An aspartate exposed in a loop was the most distinctive feature of this site: an acidic point that several binder side chains crowded around at once. It belonged to a DUF2283 domain-containing protein from Chloroflexota, and the binder was an antibody Fv. Every structure and every binding outcome below was computed by a structure prediction model, not measured. Numbering runs sequentially along each chain.

Target: MEIKYDAKTDMMYIRFNNKKVHMNEVTADDSVVLDLAEDDTVVGIELISPSRYVDNVEEMAFRYTAKDAPAPGAGSTG

Starting design, heavy and light chains: VH: QVQLKESGPGLVAPSQSLSITCTVSGFSLTDKRIHWVRQPPGKGLEWLGIILKRGDTFYDSALMSRLSISKDNSKSQVFLKMNSLQSTDTAMYYCASDIGDNTLAMEYWGQGTLVTVSA VL: DVLMTQTPLSLPVSLGDQASISCRSSQIEDYPFGARNPEWYLQKPGQSPKLLIYKNSKRASGVPDRFSGSGSGTDFTLKISGVEAEDLGVYYCFQTSVSPGTFGGGTQLEIK

Structure prediction before any mutation:
């Protein structure tokens, strides 16, 4: 998954896969553009003016919780 | 009936500012996006920018430092402002609205207004 | 930004011929930010542009079925089957994107 932010236009682009974009659709409120493959799967999304509602477009956190993550072991202090 | 009409100054001196008003009827500016397009005499179409339903604006990258698009939803008016005019800004200026689907295609166009930049 | 390269620049035809106009986008391979939902416009002399085709192949209201759009990726084509005198004018392709939009250079359709 790849994320690009263009500060000149205030657009954020998030690509989920490497399929070819066949068409796009803008949401009714002009907040999101869906980039669709020919089979209608989402290739990516474009966020329009995300600075309106994102606290800091230059920072992001990714947290992953595994399906069967084990409990933290004893002595986990570092 | 959907209609758009551009109203501009006609003749403008170099280095001055251009202001054009697009007056729309038959729809609400909260439901449609408005594009601005120009055409220099004898030349092709040039996309200038767009104002979205909620007021976000996007511009041609080469012109964005000189352009401003705004609107007044209650007056059904969209405004184009361009600073630092040069003779190369002489063109027919159009406003256009989208179809109203989930696309930005320019279905309805105004008749255009000619702006001449000359000393 | 996406460049839309349109060929030919001028297309002389006889009435009743098939005409074909090509448009190529400068698509960047890495991102979905390129020409998508290409559109075609006709500008007749002294008139405002008129939408013909949007979403690659969908005809706008009132557009005769002799007009068809096709293509994929970066290569798009407008075809006119059985050219009529009312079809004369300049054809433009356009890529539809929130930012930035880009017209092709135009193709003048004219009678031989």
């Amino acid at each position: 998954m790849e994320i690009k932010y263009d500060a000149k236009t205030d657009m954020m682009y998030i690509r989920f896969n490497n399929k070819k974009v066949h068409m796009n659709e803008v949401t009714a409120d002009d907040s999101v553009v869906l980039d669709l493959a020919e089979d209608d799967t989402v290739v990516g999304i474009e966020l329009i003016s995300p600075s309106r509602y994102v606290d800091n477009v230059e920072e992001m956190a990714f947290r992953y919780t595994a399906k069967d993550a084990p409990a933290p072991g004893a002595g986990s202090t570092g | 009936q959907v209609q758009l009409k551009e109203s501009g100054p006609g003749l403008v001196a170099p280095s001055q500012s251009l202001s054009i008003t697009c007056t729309v009827s038959g729809f609400s500016l909260t439901d449609k996006r408005i594009h601005w397009v120009r055409q220099p005499p004898g030349k092709g179409l040039e996309w200038l920018g767009i104002i979205l339903k909620r007021g976000d604006t996007f511009y041609d990258s080469a012109l964005m430092s000189r352009l401003s698009i705004s609107k007044d939803n209650s007056k059904s008016q969209v405004f184009l402002k361009m600073n630092s005019l040069q003779s190369t800004d002489t063109a027919m200026y159009y406003c256009a609205s989208d179809i109203g689907d989930n696309t930005l295609a320019m279905e309805y166009w105004g008749q255009g207004t000619l702006v001449t930049v000359s000393a | 930004d996406v460049l839309m390269t349109q060929t030919p620049l001028s297309l002389p035809v006889s009435l009743g011929d098939q005409a074909s106009i090509s448009c190529r986008s400068s698509q960047i391979e890495d991102y979905p930010f390129g020409a998508r939902n290409p559109e075609w416009y006709l500008q007749k002399p002294g008139q405002s542009p008129k939408l013909l085709i949007y979403k690659n192949s969908k005809r706008a209201s009132g557009v005769p079925d002799r007009f068809s759009g096709s293509g994929s990726g970066t290569d798009f084509t407008l075809k006119i089957s059985g050219v009529e005198a009312e079809d004369l004018g300049v054809y433009y392709c356009f890529q539809t994107s929130v930012s930035p939009g880009t017209f092709g250079g135009g193709t003048q359709l004219e009678i031989k």

That aspartate was the target's Asp30. In the starting model, heavy-chain Arg33 (CDR-H1) formed a salt bridge with it, while heavy-chain Leu52, Lys53 and Arg54 (CDR-H2) gathered around the same loop. Nearby, heavy-chain Asp56 paired with the target's Arg52, and heavy-chain Phe58 covered the target's Thr9, Met11 and Ile48. Heavy-chain Asn102 (CDR-H3) met the target's Glu25 and Val26. The light chain worked mainly through CDR-L1, where Asn37 hydrogen-bonded to the target's Asn24 and Arg36 paired with the target's Asp35 and Glu46.

Step 1 was heavy-chain Arg54Gly/light-chain Arg36Gln. Against the target: strongly unfavorable, as predicted, so the starting design remained the incumbent. Arg54 had hydrogen-bonded to the backbone of the target's Asp30 and Ile48, and Arg36 had held its two acidic partners. The model settled on no reliable placement for the new pair, so their contacts could not be read. Glycine offers no side chain and glutamine no charge, which probably left the acidic surface poorly answered.

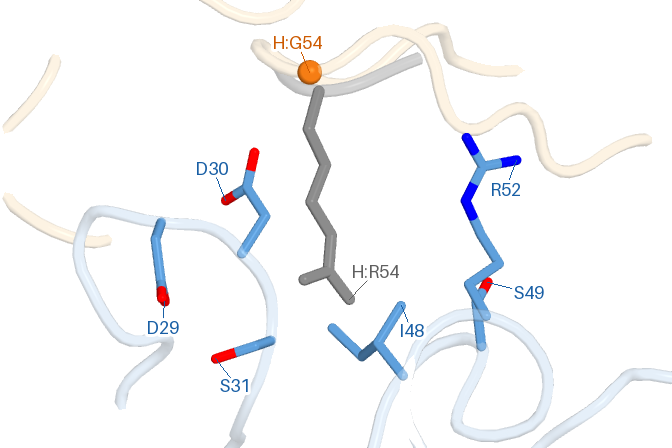
Heavy-chain Arg54Gly, with the old side chain gray, the new one orange and the target's Asp29, Asp30, Ser31, Ile48, Ser49 and Arg52 blue. Throughout, dashed lines are the polar contacts of just the one model drawn; the discussion ignores those that don't recur across predictions.

Step 2 was heavy-chain Gly55Arg/light-chain Asn56His. Basically, the pair was predicted to push binding upward, and it became the incumbent. Light-chain Asn56, in CDR-L2, had made no lasting contact; His56 hydrogen-bonded to the backbone of the target's His22 and packed against it. Heavy-chain Arg55, in CDR-H2, stayed as marginal beside the target's Arg52 as the glycine had been. The larger, polar histidine ring may account for the gain, though the pair was never separated.

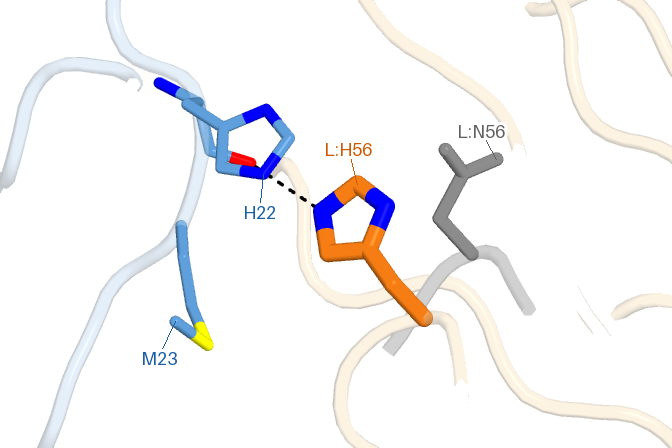
Light-chain Asn56His near the target's His22 and Met23.

Step 3 was light-chain Pro32Phe/Gly34Lys, both in CDR-L1. Relative to the incumbent, this made a predicted equivalent binder, and it was not carried forward. Pro32 had touched only the target's Tyr13, whereas Phe32 spread over a strand surface from Glu2 to Lys4 and from Tyr13 to Arg15. Lys34 packed on the target's Tyr13 and Glu46, where glycine had done nothing steady. The contacts do not explain why so much new surface brought no predicted gain.

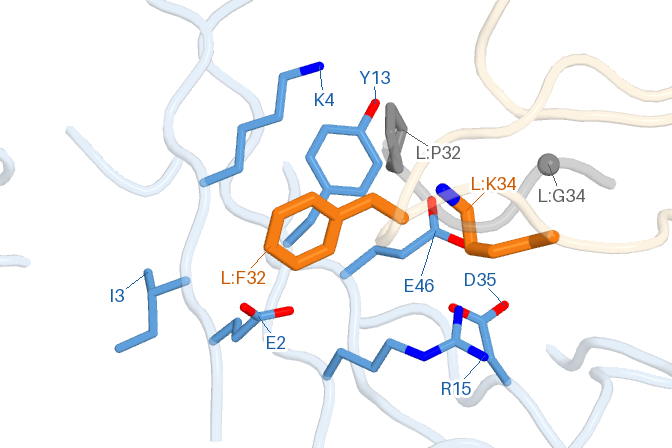
Light-chain Pro32Phe and Gly34Lys with the target's Glu2, Ile3, Lys4, Tyr13, Arg15, Asp35 and Glu46.

Step 4 was heavy-chain Phe58Trp/light-chain Asn37Ser. Flagged as probably looser than the incumbent, it was set aside. Phe58 had packed on the target's Met11 and Ile48; Trp58 kept only Met11. Asn37 had hydrogen-bonded to both the backbone and side chain of the target's Asn24, and Ser37 kept only the backbone bond. Serine's shorter side chain plausibly cost the second bond.

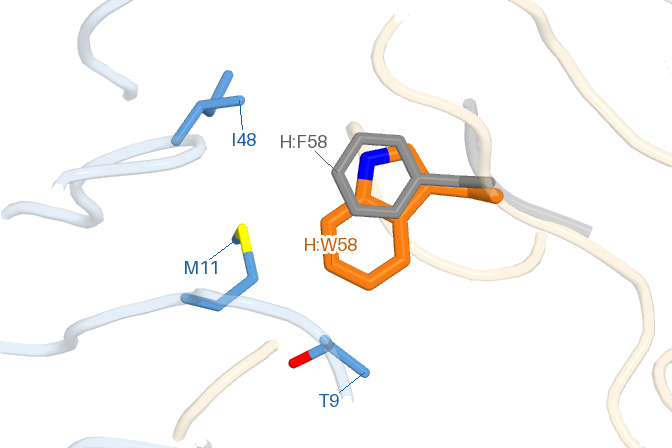
Heavy-chain Phe58Trp with the target's Thr9, Met11 and Ile48.

Step 5 was heavy-chain Leu104Ala/light-chain Tyr31Asn. The predicted call: it sharply reduced binding, and the incumbent stood. Leu104, in CDR-H3, had packed on the target's Val26, and Tyr31, in CDR-L1, on the target's Lys4. No trustworthy placement emerged for either replacement. Both gave up nonpolar or aromatic bulk, a likely but unseparated cause.

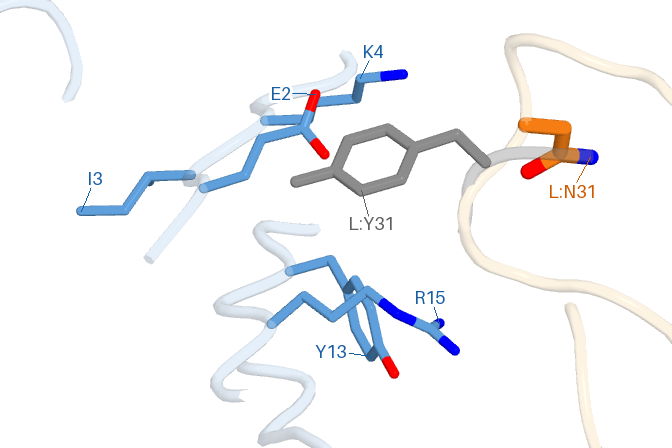
Light-chain Tyr31Asn with the target's Glu2, Ile3, Lys4, Tyr13 and Arg15.

Step 6 was heavy-chain Leu52Thr/Asn102Arg. What it did to predicted binding was weaken it, and the incumbent was kept. Thr52 still packed on the target's Asp30 but lost Ile48. Arg102 gained a salt bridge with the target's Glu25 while keeping its backbone bond to Val26. However, light-chain Lys55 lost its own salt bridge to Glu25, so the new charge may merely have displaced an existing one.

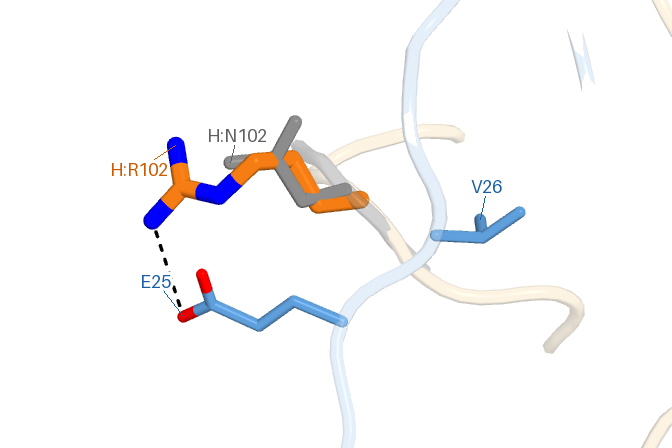
Heavy-chain Asn102Arg with the target's Glu25 and Val26.

Step 7 was heavy-chain Phe58Leu/light-chain Arg36Ile. Against the target: strongly unfavorable by prediction, and not adopted. Phe58 had rested on the target's Met11 and Ile48, but Leu58 came only marginally near Thr9. Arg36, by then packed on the target's His22, gave way to an isoleucine without steady contact. Leucine is smaller than phenylalanine and lacks its ring, which probably left the greasy patch undercovered.

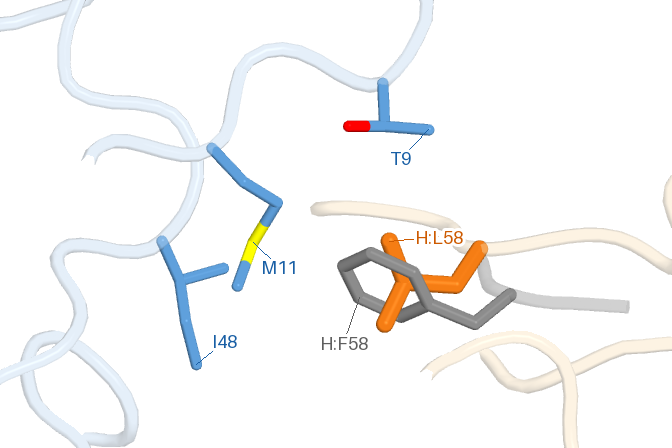
Heavy-chain Phe58Leu with the target's Thr9, Met11 and Ile48.

Step 8 was light-chain Pro32Gly/His56Asn, the second replacement restoring the starting residue. Basically, it was predicted to push binding downward, so the incumbent held. Gly32 lost the packing on the target's Tyr13, and Asn56 lost both the hydrogen bond to His22's backbone and the packing there. Both positions gave up side-chain bulk, which likely mattered, in shares that cannot be assigned.

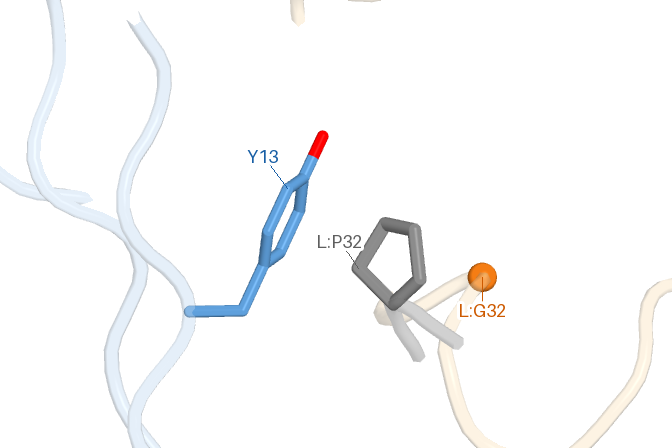
Light-chain Pro32Gly with the target's Tyr13.

Step 9 was light-chain Pro32Phe/Pro38Ser. Relative to the incumbent, it made a better binder by prediction and took over that role. Phe32 packed on the target's Glu2, Ile3 and Lys4 instead of Tyr13. Position 38, also in CDR-L1, had no steady target contact before or after. The broad aromatic ring may have helped, but the same Phe32 had brought no gain alongside Lys34, so it cannot take the credit alone.

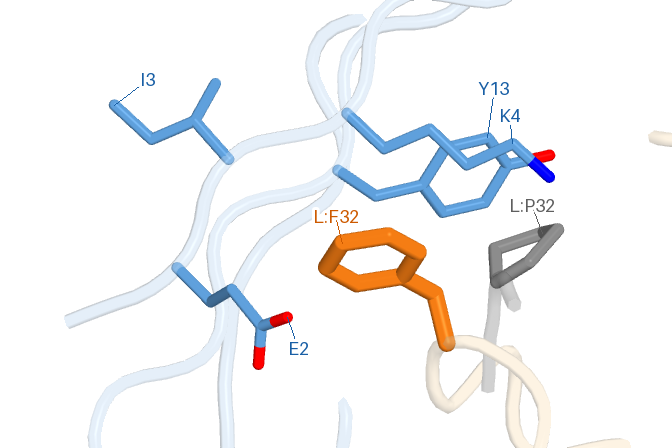
Light-chain Pro32Phe with the target's Glu2, Ile3, Lys4 and Tyr13.

Step 10 was heavy-chain Asp56Asn/light-chain Arg36Trp. Flagged as probably indistinguishable from the incumbent, it was not carried forward. Asn56 kept the hydrogen bond to the target's Ser49 but exchanged the salt bridge with Arg52 for packing, and lost Ile48. Trp36 was as marginal around the target's His22 and Asn24 as the arginine had become. Asparagine is still polar, which may be why losing the charge cost little.

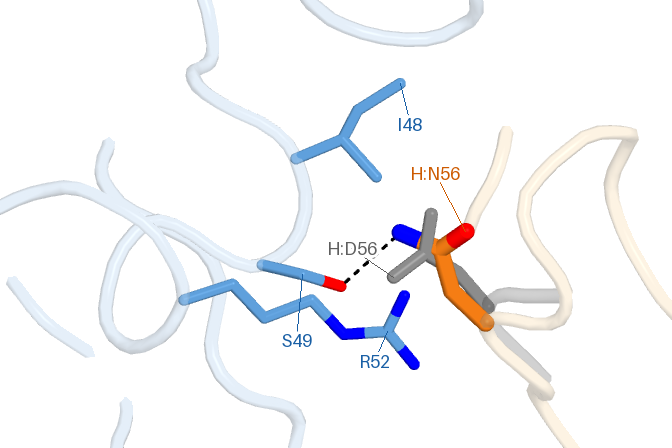
Heavy-chain Asp56Asn with the target's Ile48, Ser49 and Arg52.

Step 11 was heavy-chain Arg33His/light-chain Phe33Gly. The predicted call: it reduced binding, and the incumbent stayed. His33 still packed on the target's Asp30 but no longer formed the salt bridge. On the light chain, Gly33 lost the packing that Phe33 had made on the target's Ile14 and Arg15. A weaker charge partner on one side and a missing aromatic ring on the other both plausibly contributed.

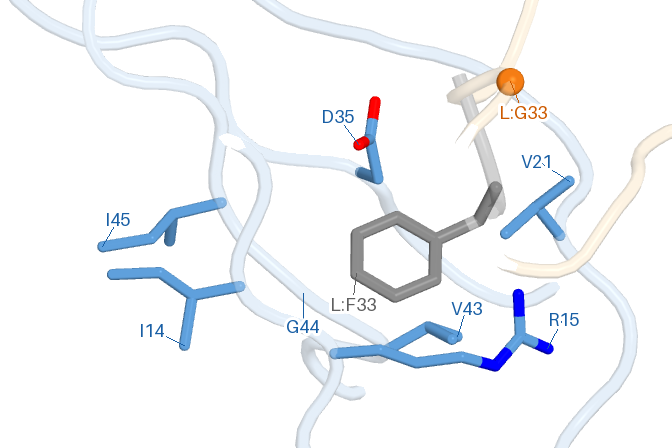
Light-chain Phe33Gly with the target's Ile14, Arg15, Val21, Asp35, Val43, Gly44 and Ile45.

Step 12 was heavy-chain Leu52Arg/Arg54Tyr. What it did to predicted binding was weaken it greatly, and it was dropped. Arg52 gained a salt bridge with the target's Asp30 but lost Ile48. Tyr54 packed on the target's Asp29, giving up Ser31 and a backbone hydrogen bond to the target's Arg52. The added charge at 52 evidently did not make up for the other losses, perhaps including the positive charge at 54.

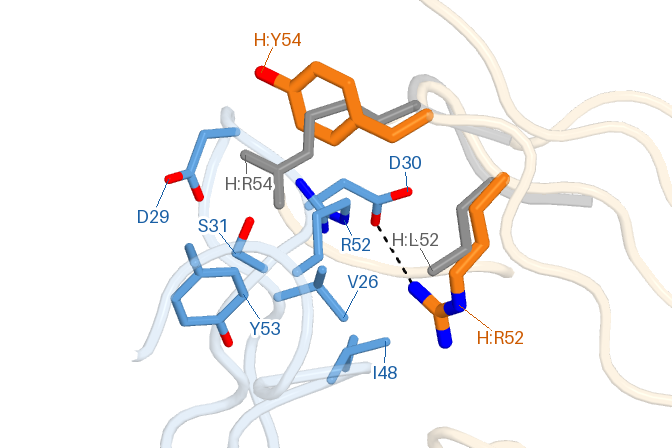
Heavy-chain Arg54Tyr and Leu52Arg with the target's Val26, Asp29, Asp30, Ser31, Ile48, Arg52 and Tyr53.

Step 13 was light-chain Glu29His/Val98Asp. Against the target: unfavorable in the prediction, leaving the incumbent in place. Val98, in CDR-L3, had packed on the target's Met11, Val33 and Ile48, and Asp98 kept none of them. Position 29, in CDR-L1, had no steady contact either way. A charged side chain suits a greasy patch badly, the likeliest reason for the decline.

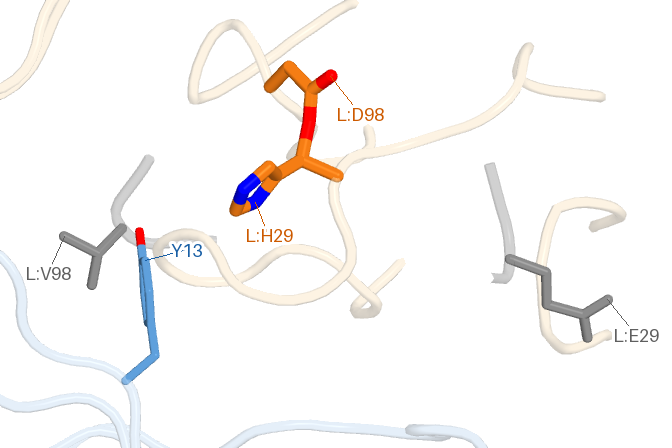
Light-chain Val98Asp and Glu29His, with the old binder laid onto the new pose, and the target's Tyr13.

Step 14 was heavy-chain Arg54Glu/light-chain Asn37Tyr. Basically, it was predicted to push binding far downward, and it was not kept. Glu54 lost the target's Ser31 and the backbone bond to Arg52, and packed on Asp29 instead. Tyr37 kept its bond to the backbone of the target's Asn24 but not the one to its side chain. An acid placed against an acidic loop probably met repulsion.

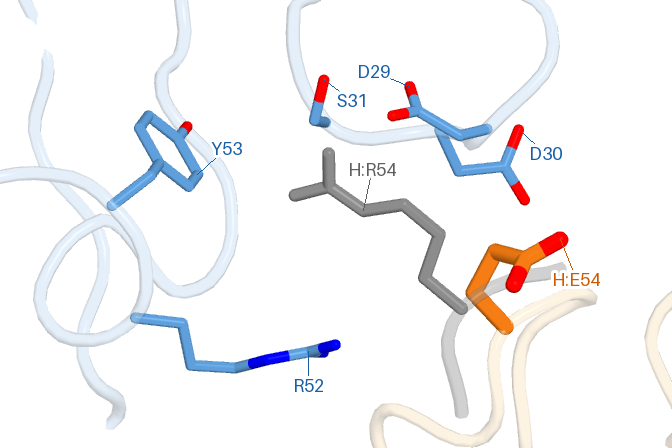
Heavy-chain Arg54Glu with the target's Asp29, Asp30, Ser31, Arg52 and Tyr53.

Step 15 was light-chain Phe32Trp/Gly34Glu. Relative to the incumbent, it made an equivalent binder by prediction, and was not adopted. Trp32 kept the target's Glu2, Ile3 and Lys4 and added Tyr13. Glu34 hydrogen-bonded to Tyr13 and packed on it, but sat close to the like-charged Glu46, which may have offset the new contacts.

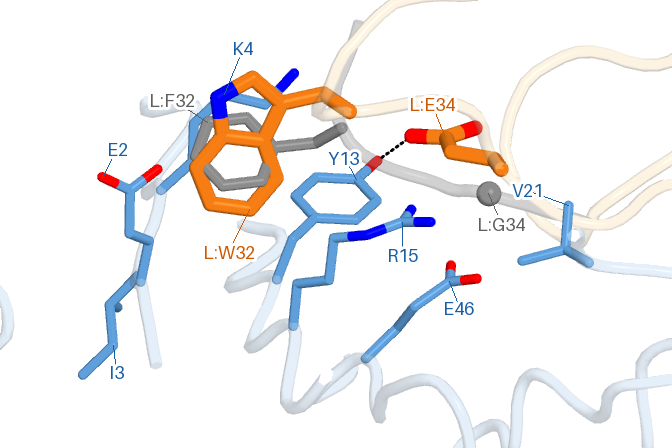
Light-chain Phe32Trp and Gly34Glu with the target's Glu2, Ile3, Lys4, Tyr13, Arg15, Val21 and Glu46.

Step 16 was light-chain Phe32Leu/Ser97Arg. Flagged as probably indistinguishable from the incumbent, it went no further. Leu32 lost the packing on the target's Glu2, Ile3 and Lys4, retaining only a backbone hydrogen bond to Arg15. Arg97, in CDR-L3, was as marginal as the serine had been. The contacts do not show why losing the ring cost so little.

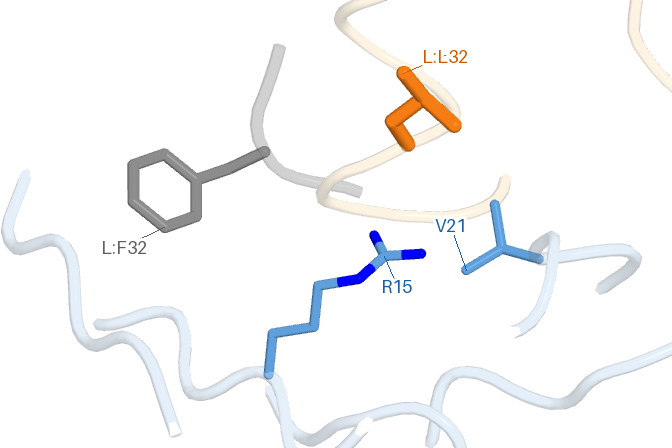
Light-chain Phe32Leu, with the old binder laid onto the new pose, and the target's Arg15 and Val21.

Step 17 was heavy-chain Arg54Leu/light-chain Asn37Gln. The predicted call: it sharply reduced binding, and the incumbent remained. Leu54 packed on the target's Arg52 but lost Ser31 and the backbone bond. Gln37 added packing on the target's Met23 and kept the bond to Asn24's backbone, yet lost the bond to its side chain. An uncharged, greasy residue probably suited the acidic loop poorly.

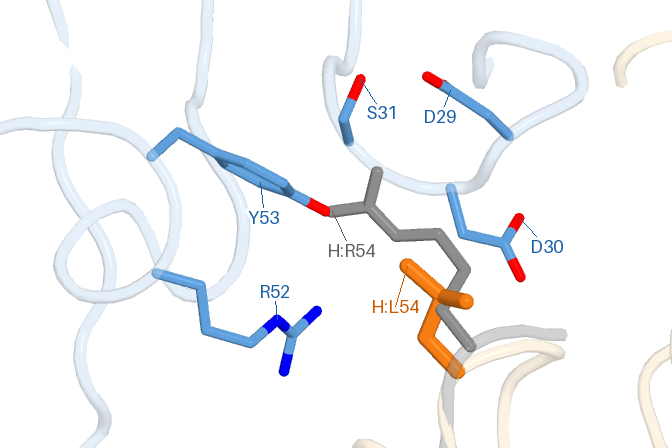
Heavy-chain Arg54Leu with the target's Asp29, Asp30, Ser31, Arg52 and Tyr53.

Step 18 was light-chain Gly34Lys/Pro100Ser. What it did to predicted binding was strengthen it, and it became the incumbent. Lys34 packed on the target's Glu46, which the glycine had only grazed. Position 100, in CDR-L3, made no steady contact before or after. Opposite charges at 34 and Glu46 offer a plausible reason, though Ser100 cannot be excluded.

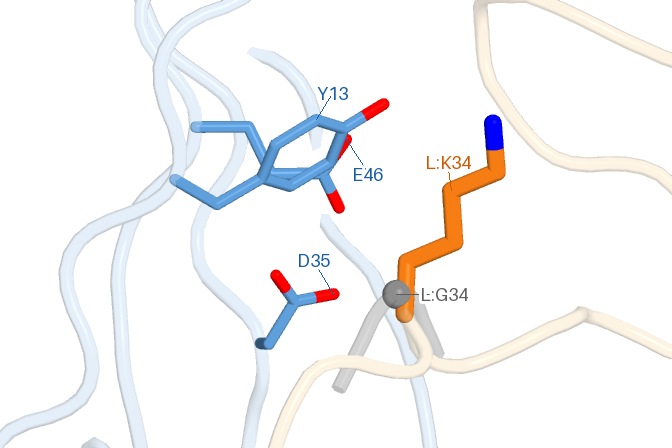
Light-chain Gly34Lys with the target's Tyr13, Asp35 and Glu46.

That incumbent was the best design overall, predicted to bind far better than the start. It carried heavy-chain Gly55Arg and light-chain Pro32Phe, Gly34Lys, Pro38Ser, Asn56His and Pro100Ser.

Final design, heavy and light chains: VH: QVQLKESGPGLVAPSQSLSITCTVSGFSLTDKRIHWVRQPPGKGLEWLGIILKRRDTFYDSALMSRLSISKDNSKSQVFLKMNSLQSTDTAMYYCASDIGDNTLAMEYWGQGTLVTVSA VL: DVLMTQTPLSLPVSLGDQASISCRSSQIEDYFFKARNSEWYLQKPGQSPKLLIYKHSKRASGVPDRFSGSGSGTDFTLKISGVEAEDLGVYYCFQTSVSSGTFGGGTQLEIK

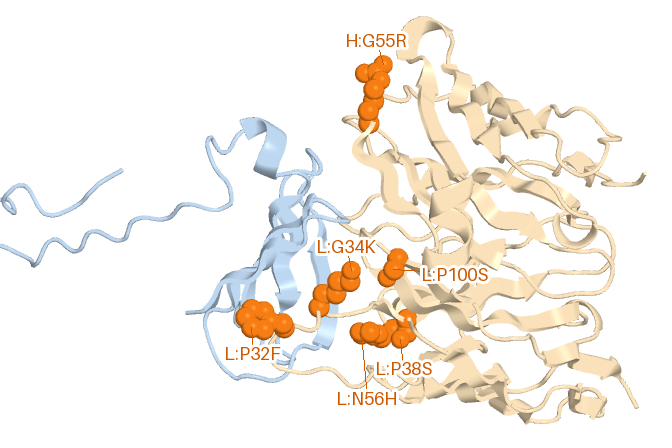
The whole final complex, target pale blue and binder pale orange, with the side chains that differ from the start as orange spheres.

The predictions favored a binder that brought positive charge to the target's acidic loop. Heavy-chain Arg54 had the most consistent support: glycine, tyrosine, glutamate and leucine all accompanied large predicted losses, though always with a second replacement. Heavy-chain Arg33 seemed worth keeping for its salt bridge to Asp30. Heavy-chain Leu52 was better left nonpolar, since neither threonine nor arginine held the target's Ile48.

Around the target's Met11 and Ile48, the predictions favored heavy-chain Phe58 over tryptophan or leucine, and light-chain Val98 over a charged residue. Heavy-chain Leu104, against Val26, also looked worth retaining. Light-chain Asn37 appeared well matched to the target's Asn24: serine, tyrosine and glutamine each lost the side-chain bond, in designs that ranked lower. Light-chain His56 gave a useful hold on His22.

Other positions were more forgiving. Light-chain 32 accepted phenylalanine, tryptophan or leucine, but glycine came with a loss. Light-chain 34 suited lysine, with glutamate predicted about even with glycine. Heavy-chain Asp56 and light-chain Arg36 tolerated asparagine and tryptophan when changed together, although glutamine and isoleucine at 36 appeared in much poorer designs. What the predictions advised against was acid or lost charge at the acidic loop, charge in the greasy patch, and trimming side chains that already held the target. Because the replacements came in pairs, each of these lessons would be firmer if tested singly.